User: The target is an FeS cluster biogenesis domain-containing protein from Paenibacillus: MKLSVDKHAAELYIREMGLAAGDALRIFVRLGGCGSVQPGLSLGIMKEVPRDPGIEQVVEGVRFYMEKDNLWYLDNRDLYVRYDGSEDDVYFDVQ
The starting nanobody, numbered sequentially along its chain, is: QVQLVESGGGLVQPGRSLRLSCAASGYTISNQRMAWYRQAPGKQRELVASITSRDKIKYADSVKGRFTISRDNGKNTVYLQMNSLKPEDTAVYYCNVVFPDYWGQGTQVTVSS

Backbone model:
């Protein structure tokens, strides 16, 4: 179970959220949404200082992570943060 | 704190138009990724329209050609122009700042005879 963040996805977040090197982005489980691994749930992302991270990756100087207490959502799969250049958009892909 | 307040909803007859507004406070929407979602009774919330930080616009297939998203940075407001309304467009419409995922309270749109 790993976290893999596309460089272009990281660049989009840095641009749109005004991030600096050393900032951290929490990927978290939230209610609702489409394309979920678990019915009625999906993933969100927010700027937040890590508390007890389980999986993480530093990309473009930004720490992307998921807290240990949220890892059950992945059902022992890998989390990819992908970039769709044709839509100028990011999406989560659990495989 | 950040607030998004939707307005412009109401009861209208099929074929008519409405313009929804989303006024932001405590947050500047210039160059931000913004979206409109809707949720009909008994259905999941669905994307209606979005506009990226680089002004790339995307619409749900069901509203293409009828709805237009725009923003006015001077008024710190995002709009949804809804033309040729159909009963299927009946829903609560929500304004969303995609990053970091702020939501408004919603405005009801009802399209019926």
């Amino acid at each position: 179970m790993k976290l893999s963040v596309d460089k272009h996805a990281a660049e989009l977040y840095i641009r749109e959220m005004g991030l600096a090197a050393g900032d951290a982005l929490r990927i978290f489980v939230r209610l609702g949404g489409c394309g979920s691994v678990q019915p009625g749930l999906s993933l969100g992302i927010m700027k937040e200082v890590p508390r007890d991270p389980g999986i993480e990756q530093v990309v473009e100087g930004v720490r992307f992570y998921m807290e240990k207490d949220n890892l059950w959502y992945l059902d022992n799969r890998d989390l990819y943060v992908r970039y769709d250049g044709s839509e100028d958009d990011v999406y989560f892909d659990v495989q | 704190q950040v607030q998004l307040v939707e307005s412009g909803g109401g009861l209208v007859q099929p074929g008519r138009s409405l313009r929804l507004s989303c006024a932001a406070s405590g947050y500047t929407i210039s160059n931000q990724r913004m979206a409109w979602y809707r949720q009909a009774p008994g259905k999941q919330r669905e994307l209606v329209a979005s506009i990226t930080s680089r002004d790339k616009i995307k619409y749900a297939d069901s509203v293409k050609g009828r709805f237009t998203i725009s923003r006015d940075n001077g008024k710190n407001t995002v709009y949804l122009q809804m033309n040729s309304l159909k009963p299927e467009d009946t829903a609560v419409y929500y304004c969303n700042v995609v990053f970091p995922d702020y939501w408004g309270q919603g405005t009801q749109v009802t399209v019926s005879s």
Where is the site?

Model: It spans the target's helical L12, Y13, R15, E16 and M17, strand residues I45, D88, D89 and V90, and loop residues S86 and E87. All structures and binding effects here are computed, not measured. Each step is compared with the working design, the best so far, initially a nanobody with no reliable pose.

User: What does R54N/K56H do in CDR2, where no contacts can yet be assigned?

Model: It ranks lower and is dropped. The pose stays uncertain, so contacts cannot explain why.

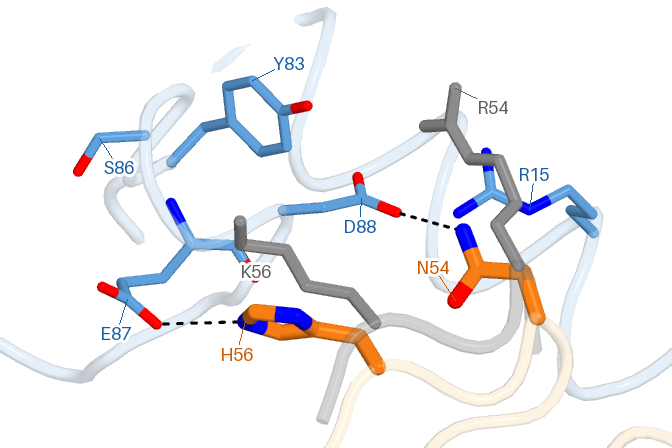
R54N/K56H near the target's R15, E87 and D88, with old side chains gray, new ones orange and target residues blue. In every panel, a dashed line is a polar contact in that particular model; some don't hold up in repeat predictions, and the text doesn't count them.

User: And T52S, also in CDR2 and without known contacts?

Model: A predicted gain, making this the working design. A pose emerges, with S52 touching and hydrogen-bonding to the target's D88. Shedding a methyl group may help the hydroxyl approach the carboxylate.

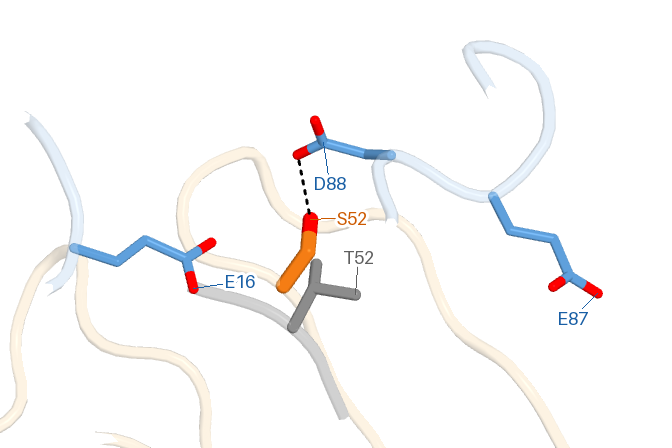
T52S with the target's E16, E87 and D88.

User: S52 and K56 both lie against the target's D88. What about S52T/K56R?

Model: That ranks far lower, and the pose becomes uncertain again. Restoring threonine undoes the previous step, though the arginine may contribute too.

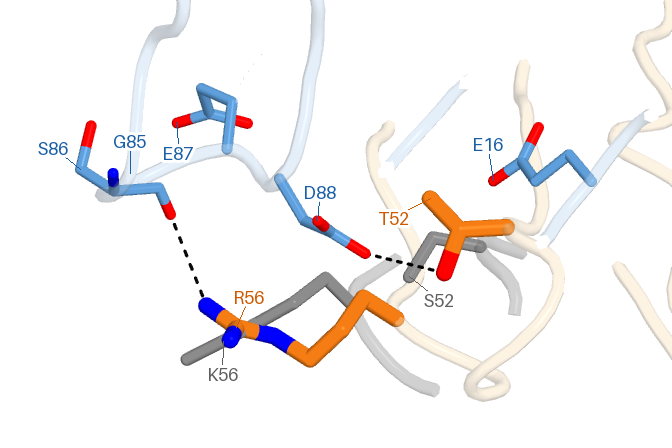
S52T/K56R near the target's S86, E87 and D88.

User: Next is Q32N/F99W. Q32 in CDR1 grazes the target's E16, and F99 in CDR3 rests on its Y13, E16 and M17.

Model: The pair ranks higher and is kept. N32 still only grazes E16, while W99 keeps the old contacts and reaches the target's I45. The binder's R54 also settles against the target's D88. The larger ring plausibly covers more hydrophobic surface, but neither substitution is tested alone.

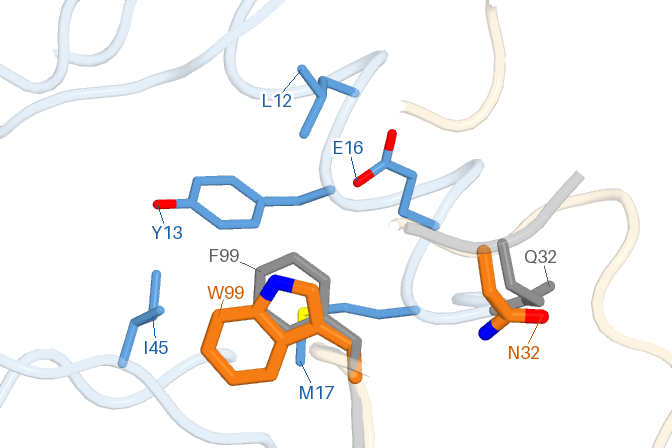
Q32N/F99W with the target's Y13, E16, M17 and I45.

User: K58 in CDR2 forms a salt bridge with the target's E87. How does K58G fare?

Model: It brings a predicted loss, with no dependable pose. Glycine removes a positive charge facing an acidic stretch and may also loosen the backbone.

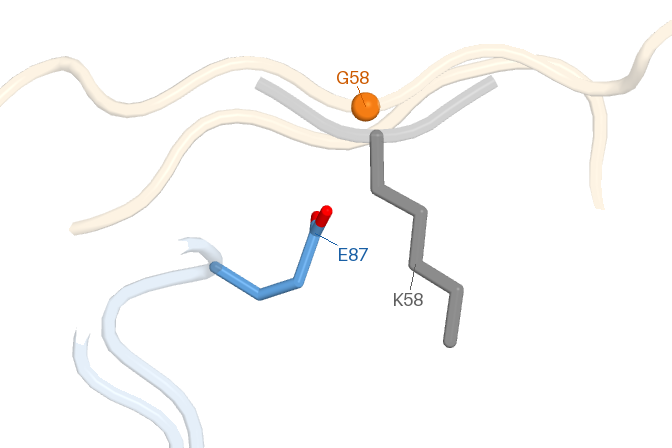
K58G beside the target's E87.

User: R33 in CDR1 forms salt bridges with the target's E16 and D89 and hydrogen-bonds to its D88 backbone. What happens with R33H?

Model: The predicted loss is large, and the pose is unresolved. Histidine is shorter and mostly neutral, so it probably cannot link both acids.

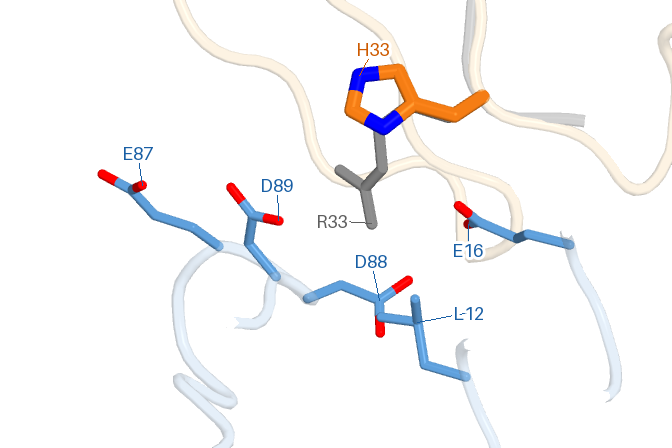
R33H overlaid on the earlier pose, near the target's E16, D88 and D89.

User: What about Y27H/I57A, in CDR1 and CDR2? Neither residue steadily touches the target.

Model: This ranks higher and becomes the working design. The new residues make no steady contact either. Elsewhere, the binder's N31 meets the target's R15, and W99 loses the target's I45. These shifts do not clearly explain the gain.

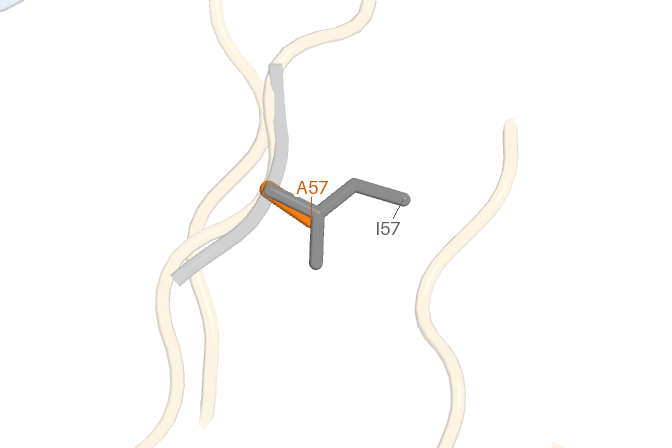
I57A, with no target residue close enough to draw.

User: D55 in CDR2 and P100 in CDR3 also lack steady contacts. What does D55S/P100T do?

Model: It gives a predicted gain and is carried forward. Both positions stay off the target, but W99 regains the target's I45 and adds its V90, while N31 leaves its R15. Replacing proline may let neighbouring W99 settle, or removing a negative charge may suit the acidic site. The two effects cannot be separated.

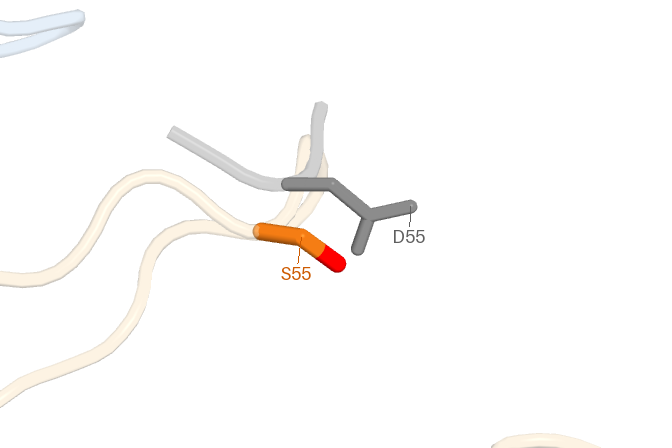
D55S, with no target residue close enough to draw.

User: S53 in CDR2 hydrogen-bonds to the target's R15 and E16, and K58 now pairs with its D89. How about S53R/K58Y?

Model: It ranks far lower, with no reliable pose. Arginine may crowd a tight polar spot next to the target's positive R15, and tyrosine cannot form the salt bridge. Either could be responsible.

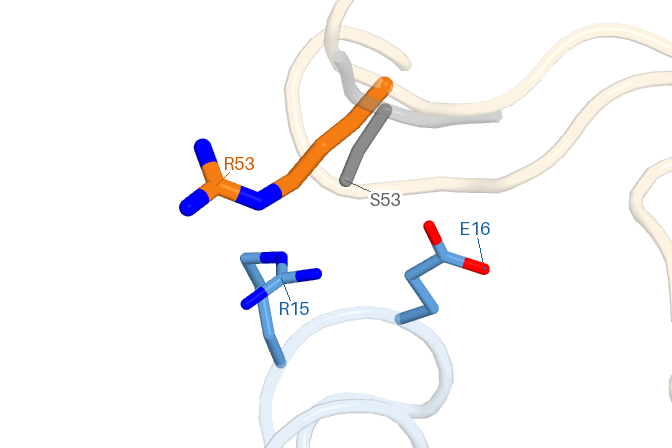
S53R overlaid on the earlier pose, beside the target's R15 and E16.

User: N32 now hydrogen-bonds to the target's E16 backbone, and R54 lies on its D88, near the like-charged R15. What of N32D/R54I?

Model: The result is a large predicted loss and an uncertain pose. Adding an acid while removing a base probably works against this acidic surface.

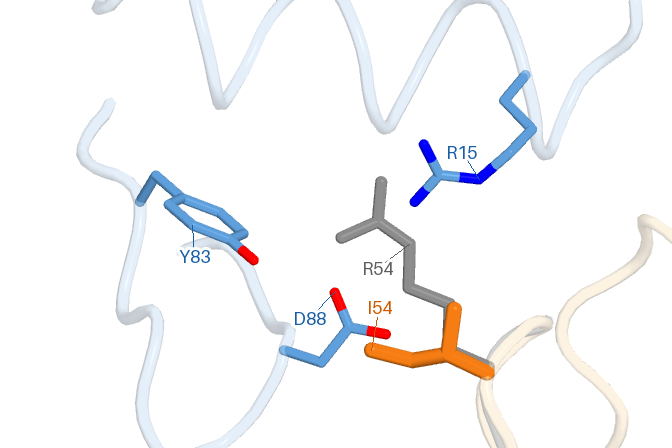
R54I overlaid on the earlier pose, near the target's R15 and D88.

User: And N31H/S52Y? N31 in CDR1 brushes the target's R15 and E16, and S52 bonds to its D88.

Model: The ranking falls sharply, and no clear pose forms. Tyrosine may be too bulky for serine's place, though the histidine's share is unknown.

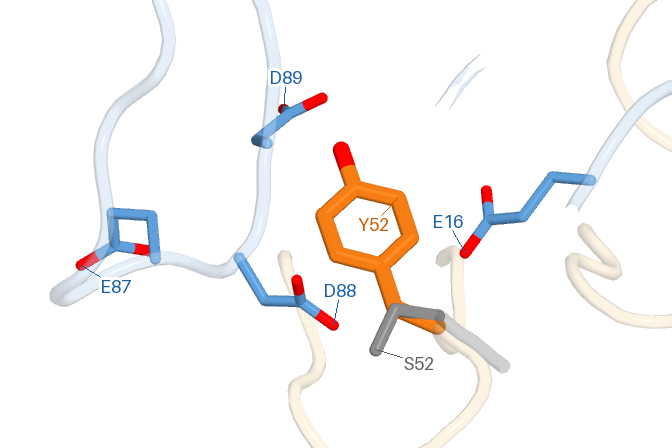
S52Y overlaid on the earlier pose, near the target's E16, D88 and D89.

User: R54D/K56H changes two residues touching the target's D88. K56 also touches its E87 and hydrogen-bonds to its S86 backbone. What follows?

Model: A large predicted loss, without a trustworthy pose. Aspartate could complement the target's R15, but it likely repels D88, and histidine lacks lysine's reach and steady charge.

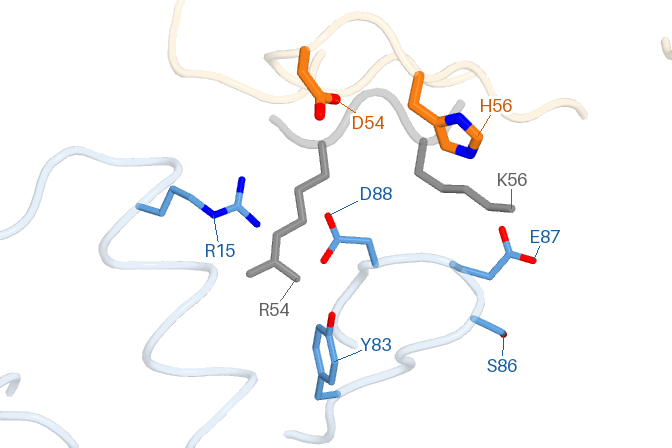
R54D/K56H near the target's R15, S86, E87 and D88.

User: What if S52K puts lysine where serine bonds to the target's D88?

Model: It ranks far lower, and the pose is undefined. Although the charge complements D88, there is probably too little room for a long side chain.

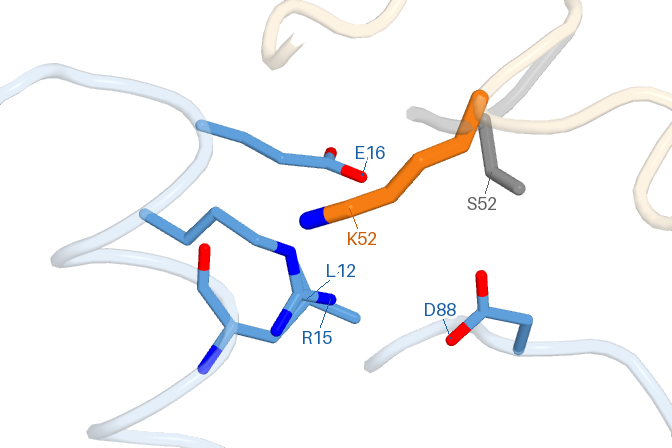
S52K overlaid on the earlier pose, near the target's E16 and D88.

User: R33 links the target's E16 and D89, and S53 bonds to its R15 and E16. How does R33K/S53N compare?

Model: It ranks much lower, with no settled pose. Lysine keeps the charge but lacks arginine's broad array of hydrogen-bond donors, and asparagine is larger than serine. Either might disrupt the bonds around E16.

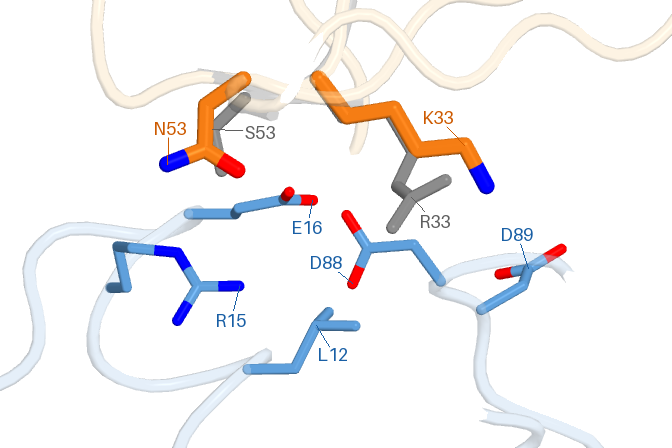
R33K/S53N overlaid on the earlier pose, near the target's R15, E16 and D89.

User: And R33K/R54K, replacing the arginines against the target's E16, D88 and D89?

Model: Here too the predicted loss is large and the pose unreliable. Net charge is unchanged, which suggests that arginine's shape matters at one or both positions.

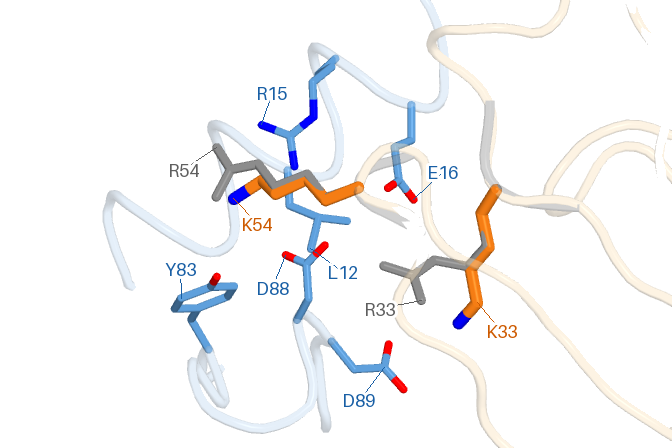
R33K/R54K overlaid on the earlier pose, near the target's E16, D88 and D89.

User: S52 bonds to the target's D88, and W99 now covers its L12, Y13, M17, I45 and V90. What does S52T/W99Y do?

Model: It ranks far lower. T52 keeps the hydrogen bond, but Y99 loses L12 and V90, even as the binder's N31 and K58 gain contact with the target's R15 and E87, respectively. Poorer hydrophobic coverage is a plausible cause, though threonine also ranked below serine earlier.

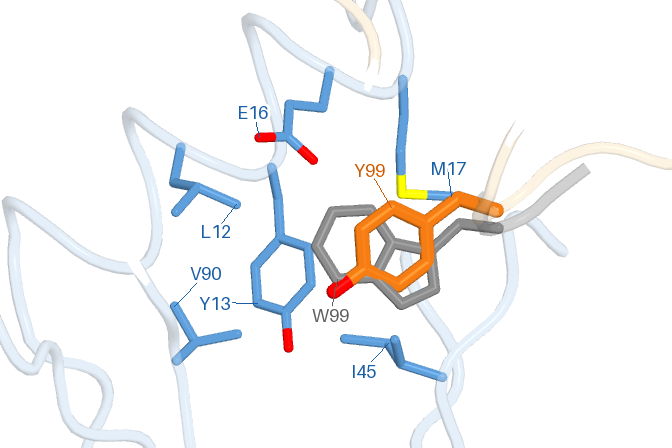
W99Y with the target's L12, Y13, M17, I45 and V90.

User: What about R54G, given that R54 touches the target's D88 but sits near its positive R15?

Model: This is a large predicted loss, and G54 makes no steady contact. Arginine's contact with D88 apparently outweighs any repulsion from R15, although glycine's flexibility could also cost something.

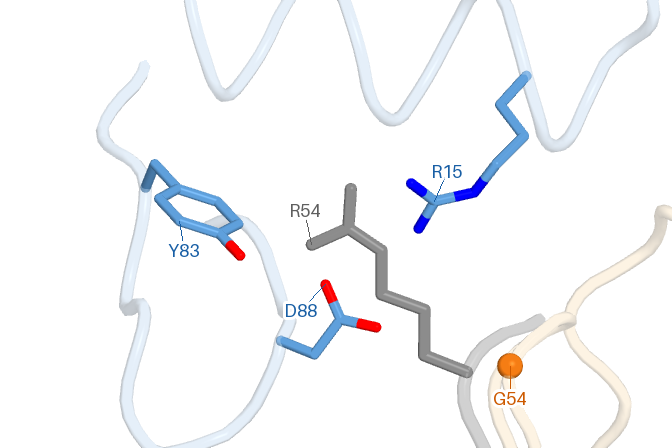
R54G near the target's R15 and D88.

User: How does R33F/S52Y fare, replacing the salt bridges to the target's E16 and D89 and the hydrogen bond to its D88?

Model: It ranks far lower, leaving no credible pose. Two aromatic rings probably crowd this polar region and leave its acids without partners.

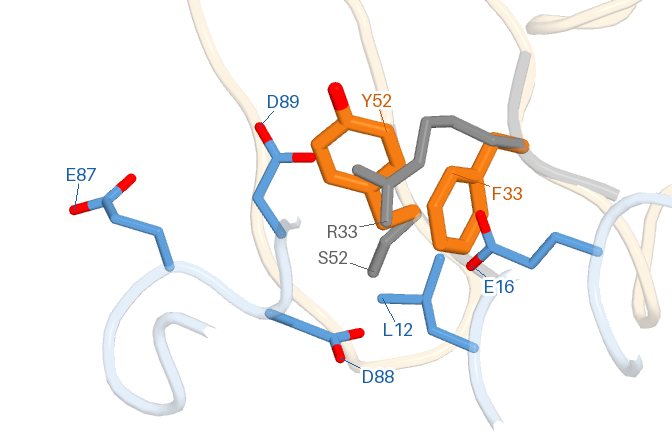
R33F/S52Y overlaid on the earlier pose, near the target's E16, D88 and D89.

User: Which design is best overall, and what does this target want?

Model: The best carries Y27H/Q32N/T52S/D55S/I57A/F99W/P100T. It ranks far higher than the start, and its modelled interface is confident. Its sequence is: QVQLVESGGGLVQPGRSLRLSCAASGHTISNNRMAWYRQAPGKQRELVASISSRSKAKYADSVKGRFTISRDNGKNTVYLQMNSLKPEDTAVYYCNVVWTDYWGQGTQVTVSS

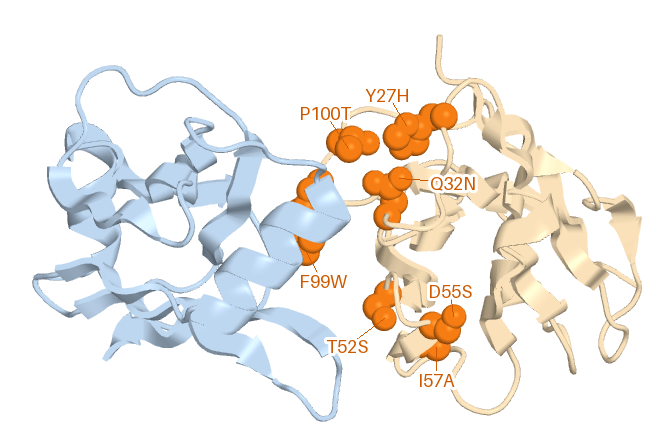
The final complex, with the target pale blue, the binder pale orange and side chains that differ from the start as orange spheres.

The predictions favor positive side chains facing the target's acids: R33 between E16 and D89, R54 against D88, K56 along S86 to D88, and K58 paired with D89. Single substitutions support the binder's R33, R54 and K58, whereas K56 changes only alongside other residues.

They also favor small polar residues close to the target: S52 at its D88, S53 at its R15 and E16, and N32 at its E16 backbone. Of these, only position 52 is tested alone. At binder position 99, tryptophan gives the widest modelled coverage of the target's hydrophobic L12, Y13, M17, I45 and V90.

The predictions argue against bulk at binder positions 52 and 53, new acids facing the acidic patch, a smaller ring at 99, and removing the contacting arginines, even when lysines preserve their charge.